Arginines, aspartates and hydrophobic side chains lie close together on this largely helical site, so a binder has to cover greasy surface while accommodating charges of both signs. The target is a putative TetR family transcriptional regulator from Sphingomonadaceae, and the binder is a nanobody. Every structure and every change in binding described here is computed, and none is confirmed by measurement.

The target sequence is MARIQGLSQREQNKRNMRHAILKAARAKFEHAGIADTTMDEIAVAADVSRATLYNYFPSRSDIVAALVERMDDDFIALIYRHCDQPGSTAERIVALFTASARALEADADVTRRLVGISWQGWGGDIGVSRISRLMDAFVRLLGGPHGADDVRKDVDVRLIAEMLVSVYVGVIHNWYSADAYPLEKRLAAAGRVIAESVLAR

The starting nanobody is EVQLVESGGGVVQPGGSLRLSCVASRIIFDLSVMAWYRQTPGNQRDWLATIGAYWYIEYADSVKGRFTVSRDNAKNTVYLQMNSLRPEDTALYYCRDLFNMYWGQGTLVTVSS

A model of the two together, with the target as the first chain:
């Protein structure tokens, strides 16, 4: 990640404006939902002209795509925070799944809608990139402290990571798809079950 | 060179409040994932809270409900609001960019009666 190199003032101002627009859009989506929020409403909420908004984001779909990309970055950050935790690999998987559910439910109105939108794009080039990034994060989690000792070696680690991604994403999608889905209970339980399949014999 | 400068520490009575600040320089702050840690003498640094660039906020169980993390991207600053402080919260407090290995010098919080 190239987050250390400084930016020119002009480049920083552009990033600050993009962030302000995305923050305003997220707030509007929380209040009225994605479908009921217009570009004009976002421009007003961000305190920018319509022309300025369109220069940064040609459409509402581009705003949603940018929010989904930032949502994915935070998913990766959440996974990475759990990669270096002490304890067994199984304990890290369960802790990650539980923490993910809690974080998603803390801002459920926005995160549920973003998960739903991202699911519709899962089969295209964007979907392939998202799967690859998540798999790389789970490979790192599997190689964390004590992972060399407690992760099974009779199965390719990339297959194990793919299974973890599939369960993780799938349960989160079930939460999106169903009213009153008990995400923390279900994702934690799924983590316990899948973590048993990861263990060295 | 990345710099992280913590401030806002001090001496406070049990039950009191403090707000810590961490100003970051030479990073792309609006994309950063920031975290707070604390350390007592002879112990490793304990993770307290993380705030992502967009939706991700997480707290350690030991501080959940008492501490609140927030950020102001225009000021390149992350905050830790600490309420209902207890003597066991006495420590050096550090901020960190989660994806970088840089630590600041910390700001001392002392909770004493």
């Amino acid at each position: 990640m190239a987050r250390i190199q400084g930016l020119s003032q002009r480049e920083q101002n552009k990033r600050n404006m993009r962030h302000a627009i995305l923050k305003a859009a997220r707030a509007k989506f929380e209040h009225a939902g994605i479908a009921d929020t217009t570009m004009d409403e976002i421009a007003v909420a961000a305190d920018v002209s319509r022309a300025t908004l369109y220069n940064y984001f040609p459409s509402r779909s581009d705003i949603v795509a940018a929010l989904v990309e930032r949502m994915d970055d935070d998913f990766i950050a959440l996974i990475y925070r759990h990669c270096d935790q002490p304890g067994s690999t199984a304990e890290r998987i369960v802790a990650l799944f539980t923490a993910s559910a809690r974080a998603l439910e803390a801002d459920a109105d926005v995160t549920r809608r973003l998960v739903g939108i991202s699911w519709q794009g899962w089969g295209g080039d964007i979907g392939v990139s998202r799967i690859s990034r998540l798999m790389d994060a789970f490979v790192r989690l599997l190689g964390g402290p004590h992972g060399a000792d407690d992760v099974r070696k009779d199965v390719d680690v990339r297959l194990i990571a793919e299974m973890l991604v599939s369960v993780y994403v799938g349960v989160i999608h079930n939460w999106y798809s169903a009213d009153a889905y008990p995400l923390e209970k279900r994702l934690a339980a799924a983590g316990r079950v899948i973590a048993e399949s990861v263990l060295a014999r | 060179e990345v710099q992280l400068v913590e401030s806002g520490g001090g001496v406070v009575q049990p039950g009191g409040s403090l707000r810590l600040s961490c100003v970051a320089s030479r990073i792309i702050f609006d994309l950063s994932v920031m975290a707070w840690y604390r350390q007592t003498p002879g112990n490793q640094r304990d993770w307290l809270a993380t705030i992502g660039a967009y939706w991700y906020i997480e707290y350690a169980d030991s501080v959940k409900g008492r501490f609140t993390v927030s950020r102001d991207n225009a000021k390149n600053t992350v905050y830790l609001q600490m309420n209902s402080l207890r003597p066991e919260d006495t420590a050096l407090y550090y901020c960190r960019d989660l994806f970088n290995m840089y630590w600041g010098q910390g700001t001392l919080v002392t909770v004493s009666s």

Numbering runs sequentially along each chain and follows no antibody scheme. Substitutions are always in the binder, and each round starts from the best design so far.

The first round puts Y to D at position 56, in CDR2. The tyrosine lies against target D74, A77 and L78, and its backbone hydrogen-bonds to D74. What is the call: keep, cut or indifferent? Cut; predicted binding is far worse. No reliable pose emerges, but a carboxylate would probably be unwelcome beside an aspartate and a hydrophobic patch.

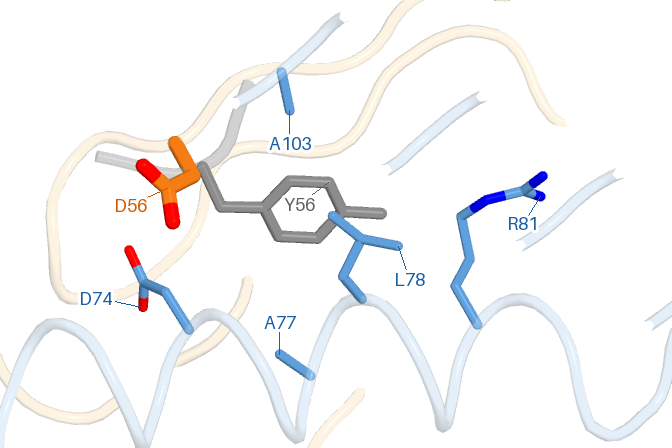
Y to D at position 56, laid onto the earlier pose near target D74, A77 and L78, with the old side chain gray, the new one orange and target residues blue. Here and below, any dashes link polar atoms that lie close in one sampled model; the text counts only contacts that most of the models share.

Round 2 pairs G to P at position 52, in CDR2, with F to K at position 99, in CDR3. The glycine grazes target D74, and the phenylalanine rests on target A77 and Y80. Could this cost the binder some grip? Yes, the predicted grip loosens greatly. The variant cannot be placed confidently. Proline may distort the loop, or lysine may suit the hydrophobic surface poorly.

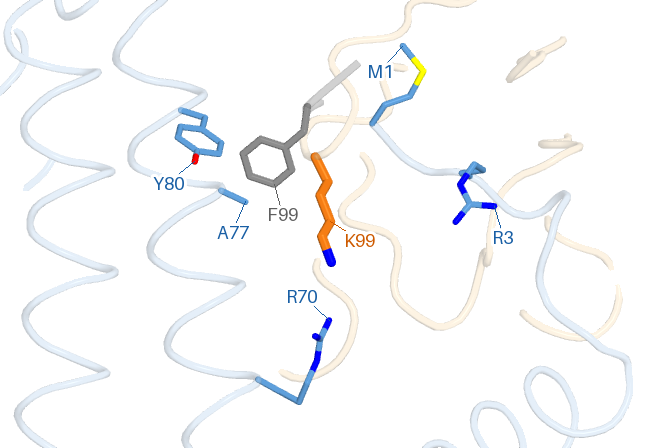
F to K at position 99, with target A77 and Y80.

Round 3 combines I to V at position 27, in CDR1, with Y to H at position 56. The isoleucine only brushes target R3 and I4, while the tyrosine covers target D74, A77 and L78. What is the expected affinity change? A large decrease. Again there is no dependable pose. The more polar histidine is the likelier culprit, since position 27 has so little contact to lose.

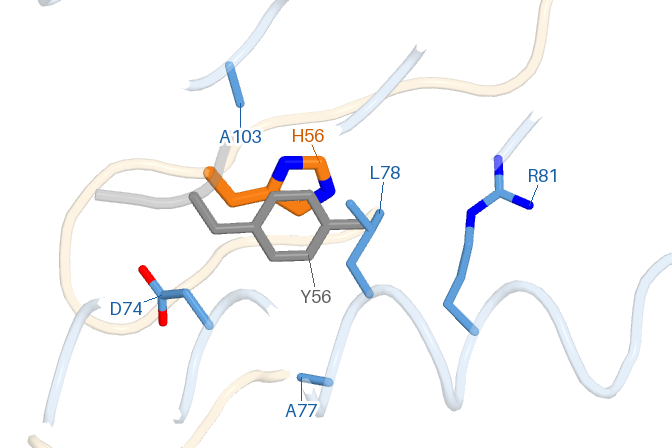
Y to H at position 56, with target D74, A77 and L78.

Round 4 makes W to T at position 55 and E to I at position 58, both in CDR2. The tryptophan nestles among target M71, D74, F75, L78, A103, L104 and T111 and hydrogen-bonds to the M71 backbone. The glutamate forms a salt bridge with target R81 and a hydrogen bond with H82. Is the pair a help, a hindrance or neither? A severe hindrance to predicted binding. The pose is uncertain, but threonine is presumably too small for the pocket, and isoleucine cannot form a salt bridge.

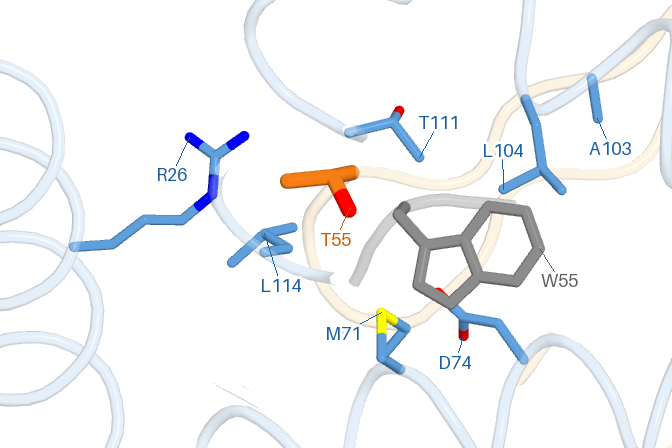
W to T at position 55, with target M71, D74, A103 and L104.

Round 5 brings L to D at position 31, in CDR1, and A to L at position 53, in CDR2. The leucine leans on target R15, and the alanine offers a backbone hydrogen bond to target D74. How would engagement change? It strengthens in the model, and both substitutions carry forward. Binder D31 hydrogen-bonds to target H19 and pairs with R70, while binder L53 keeps the backbone bond and adds packing against target R70 and D74. Either could account for the gain.

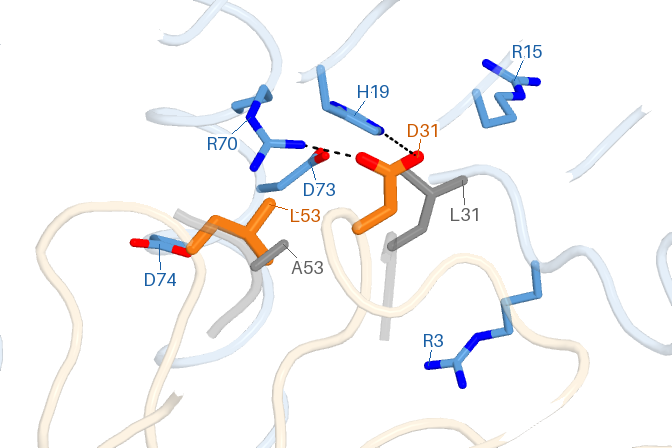
L to D at position 31 and A to L at position 53, with target R15, H19, R70 and D74.

Round 6 tries I to H at position 27 and W to N at position 55. The isoleucine has no lasting contact, while the tryptophan fills its pocket by target M71, F75 and L104. Does the binder bind better? No, it is predicted to bind far worse. Binder H27 reaches target R15, but binder N55 retains only the backbone bond to target D74. The emptied pocket is the probable cause.

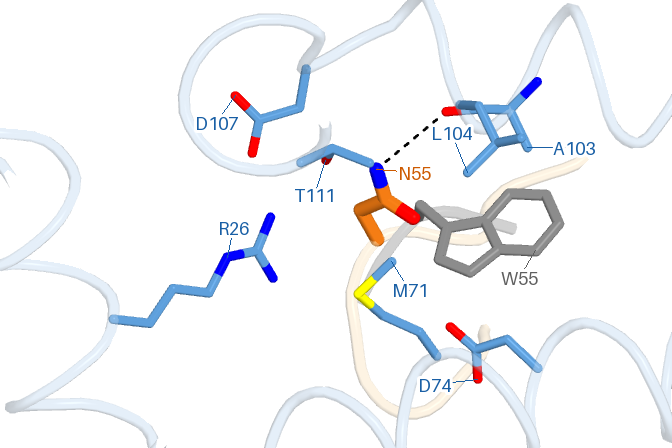
W to N at position 55, with target M71, D74, A103 and L104.

Round 7 makes T to Q at position 50, a CDR2 residue that just skims target R81. Keep, cut or indifferent? Cut; computed binding worsens sharply. The glutamine hydrogen-bonds to target R81, but binder W55 loses target F75 and L78. The longer side chain may unseat the loop, at a cost that the new bond cannot repay.

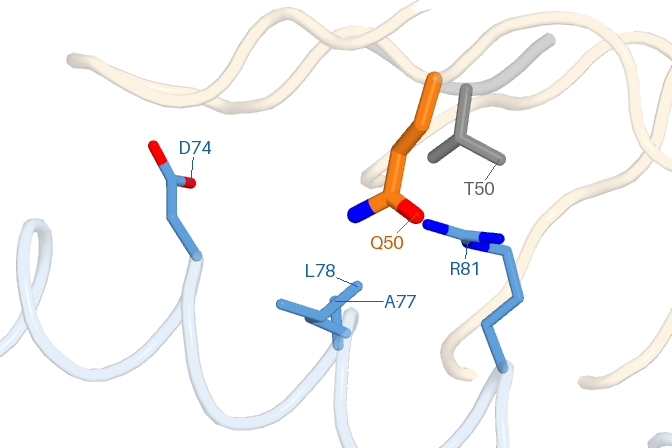
T to Q at position 50, with target L78 and R81.

Round 8 joins Y to S at position 54, in CDR2, with L to A at position 98, in CDR3. The tyrosine touches target R26, L67, R70, M71 and L114 and hydrogen-bonds to R70; the leucine meets target A77. Could these loosen the grip? No, the modelled grip stays about as before, and neither is kept. In a shifted pose, binder S54 retains target M71 and the backbone bond to D74, while binder A98 scarcely reaches target A77. The contacts do not explain why so much lost packing costs so little.

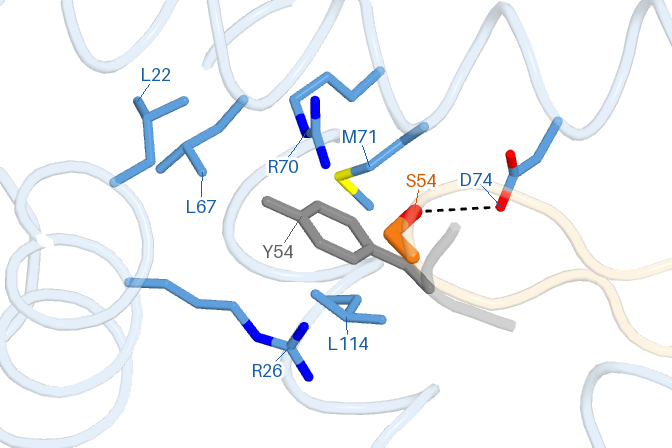
Y to S at position 54, with target R26, L67, R70 and M71.

Round 9 makes F to L at position 99, where the ring lies on target I76, A77 and Y80. What affinity change is expected? An increase, and the substitution is kept. The leucine holds those contacts and adds target D73, while binder R96 gains a salt bridge with target D84. A branched aliphatic side chain seems to fit this helix face better than a flat ring.

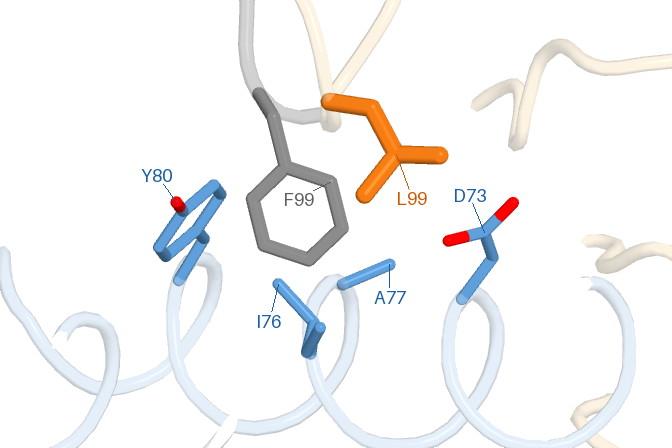
F to L at position 99, with the old binder laid onto the new pose beside target D73, I76, A77 and Y80.

Round 10 couples D to Q at position 30, in CDR1, with L to K at position 99. The aspartate touches target H19 and bonds to R70 through its backbone; the leucine spans target D73, I76, A77 and Y80. Help, hindrance or neither? A hindrance, by prediction. Binder Q30 keeps its contacts and adds a hydrogen bond to target N16. Binder K99 trades its packing for a salt bridge with target D73, probably a poor exchange, although the substitutions are not separated.

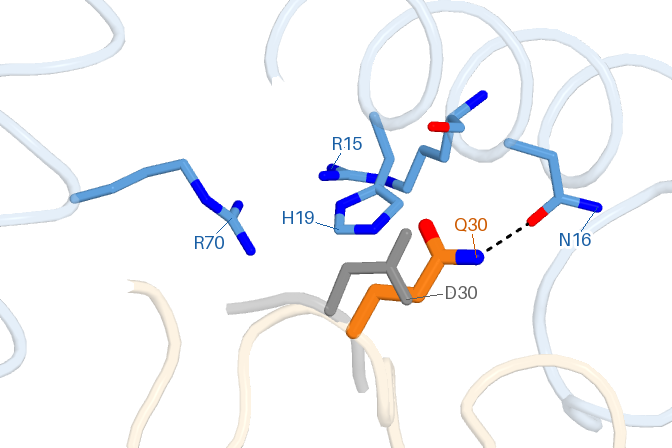
D to Q at position 30, with target N16, H19 and R70.

Round 11 makes D to R at position 31, where the aspartate now pairs with target R15 and R70. What happens to engagement? It is essentially unchanged in the model, so the aspartate stays. The pose shifts, and the arginine forms salt bridges with target E69 and D73 while sitting near R70 and R133. With both charges within reach, this position apparently finds partners either way.

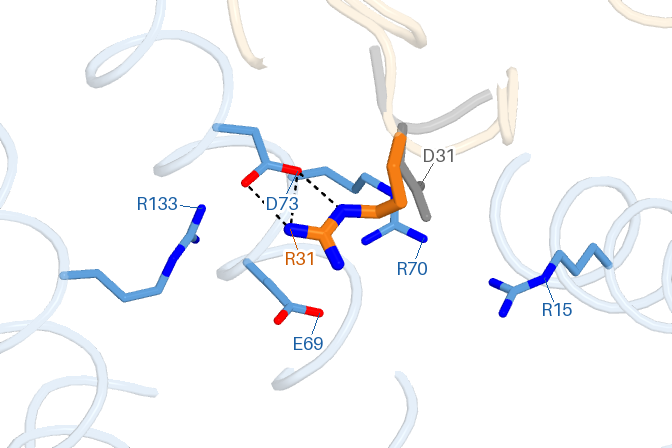
D to R at position 31, with target R15, E69, R70 and D73.

Round 12 makes I to T at position 27, which only grazes target L7. Does this improve binding? No, predicted binding stays about the same, and the isoleucine remains. Threonine makes equally faint contact, suggesting that this position contributes little and was not the main problem in rounds 3 and 6.

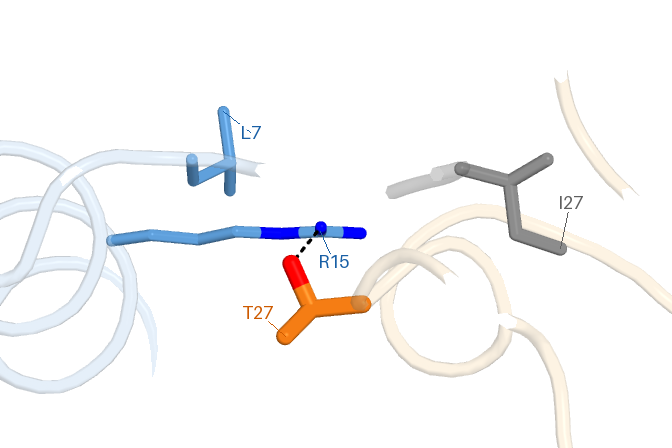
I to T at position 27, with the old binder laid onto the new pose near target L7 and R15.

Round 13 combines L to R at position 53 with L to Y at position 99. The first leucine lies on target R70 and bonds to D74 through its backbone; the second covers target D73, I76, A77 and Y80. Keep, cut or indifferent? Cut; modelled binding is far worse. The pose moves, and binder R53 pairs with target D73 but loses the D74 bond and approaches R15 and R133. Binder Y99 keeps target I76 and Y80 and gains a backbone bond to R140, but leaves D73 and A77. Repulsion and bulk may both contribute.

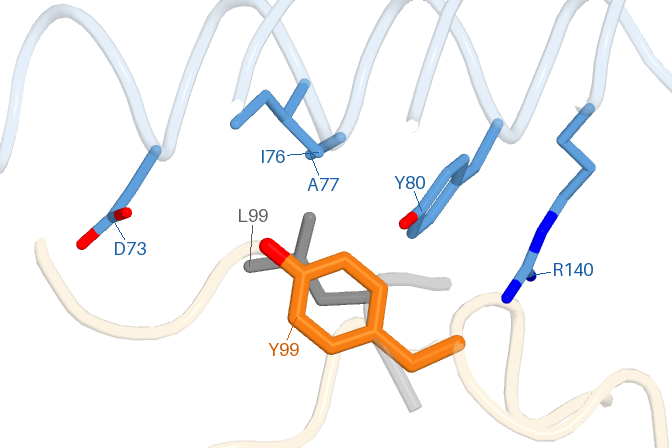
L to Y at position 99, with target I76, A77, Y80 and R140.

Round 14 pairs Y to H at position 54 with R to S at position 96, in CDR3. The tyrosine contacts target L67, R70, M71 and D74, and the arginine forms a salt bridge with target D84. Could the binder lose grip? Yes, the predicted grip loosens. Binder H54 hydrogen-bonds to target R26 and R70, whereas binder S96 has no stable partner. Since position 54 stays well connected, the missing salt bridge is the more plausible cause.

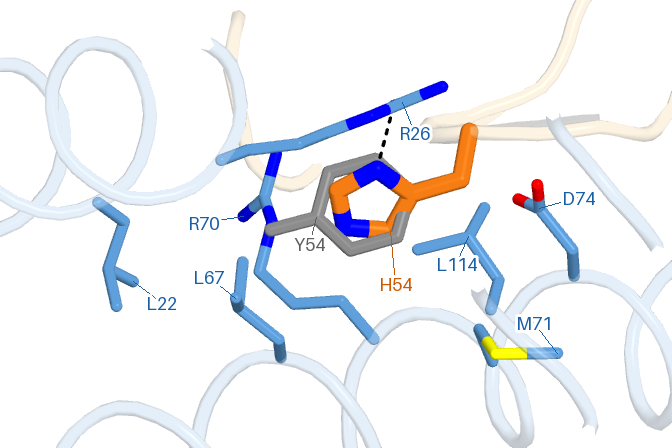
Y to H at position 54, with target R26, R70, M71 and D74.

Round 15 makes Y to K at position 54 and Y to F at position 102, in CDR3. The former tyrosine sits against target L67, R70 and M71; the latter has no persistent target contact. What is the expected affinity change? A steep decrease. The pose shifts, leaving binder K54 beside target K23 and binder F102 still unengaged, and binder W55 loses its bond to target M71. Target R26 and R70 probably repel the lysine, dislodging the loop.

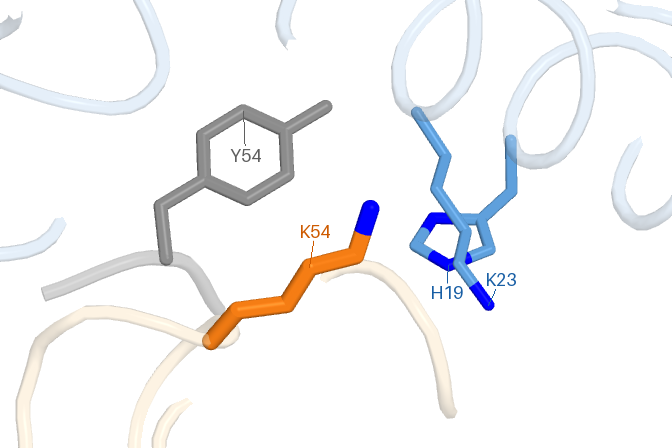
Y to K at position 54, with the old binder laid onto the new pose near target H19 and K23.

Round 16 makes Y to E at position 54 and Y to L at position 56. These rings cover target L67, R70 and M71, and target D74, A77 and L78, respectively. Help, hindrance or neither? A help to predicted binding, and both carry forward. Binder E54 forms salt bridges with target R26 and R70, binder L56 lies on target D74 and L78, and both keep their backbone bonds to D74. Charge matching at one position and retained hydrophobic cover at the other make a plausible explanation, though neither is tested alone.

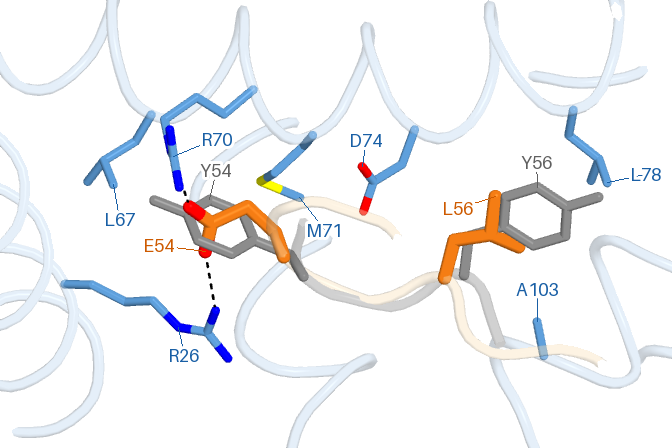
Y to E at position 54 and Y to L at position 56, with target R26, R70, D74 and L78.

Round 17 tries L to Y at position 53 and W to K at position 55. The leucine rests on target R70 and D73, and the tryptophan sits among target M71, F75, A103 and L104. How would engagement change? It weakens greatly in the model. Binder Y53 turns toward target H19, binder K55 touches only target D107, and positions 53 to 55 all lose their backbone bonds to target D74. Removing the ring probably unmoors the loop, though the tyrosine may share the blame.

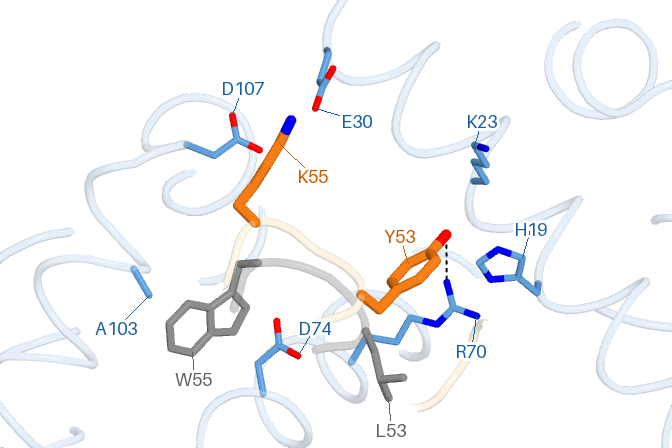
W to K at position 55 and L to Y at position 53, with target H19, R70, D74 and D107.

Round 18 combines R to G at position 26, in CDR1, with L to M at position 99. The arginine hardly reaches target L7, and the leucine lies on target D73, I76 and A77. Does binding improve? No, it is predicted to stay about level, and neither is kept. Binder G26 only brushes target Q5 and G6, and methionine reproduces the leucine's contacts, so a similar aliphatic side chain seems to serve.

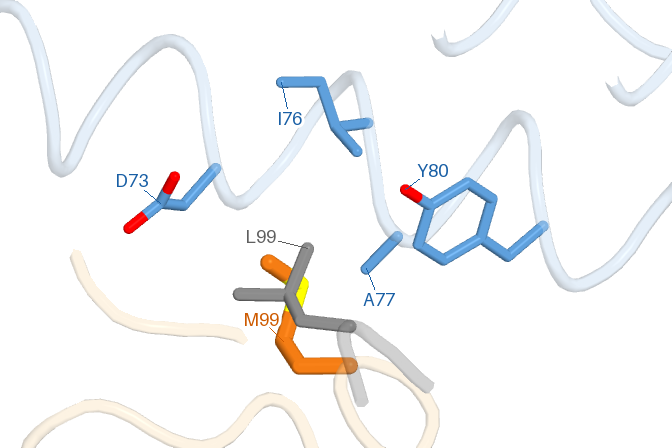
L to M at position 99, with target D73, I76 and A77.

The best design overall comes from round 16 and is predicted to bind far better than the start, with a confidently modelled interface. It carries D31, L53, E54, L56 and L99.

Its sequence is EVQLVESGGGVVQPGGSLRLSCVASRIIFDDSVMAWYRQTPGNQRDWLATIGLEWLIEYADSVKGRFTVSRDNAKNTVYLQMNSLRPEDTALYYCRDLLNMYWGQGTLVTVSS

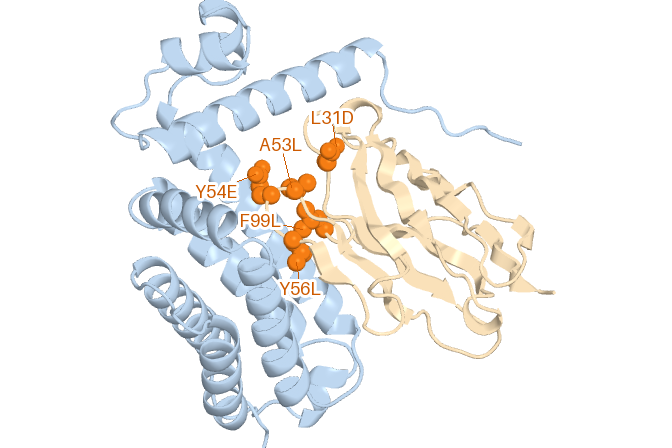
The whole final complex, with the target pale blue, the binder pale orange and side chains that differ from the start as orange spheres.

The predictions favor a binder anchored by CDR2, with the backbone of positions 53 to 56 hydrogen-bonded to target D74 and binder W55 in the pocket formed by target M71, F75, A103 and L104. Every variant lacking that tryptophan fares far worse, although each also carries another substitution. Around it, they favor leucine at binder positions 53 and 56 and an acid at 54, facing target R26 and R70. Binder position 99 suits leucine, or apparently methionine, against target I76 and A77. The salt bridges from binder E58 to target R81 and from binder R96 to target D84 look worth preserving, while binder position 31 tolerates either charge and position 27 seems to matter little.

The predictions argue against aspartate at binder position 56 and glutamine at 50. On the less direct evidence of paired substitutions, they also disfavor positive charge at 53 or 54, histidine at 56, and lysine or tyrosine at 99. Here, a new hydrogen bond or salt bridge seldom appears to make up for disturbed hydrophobic packing.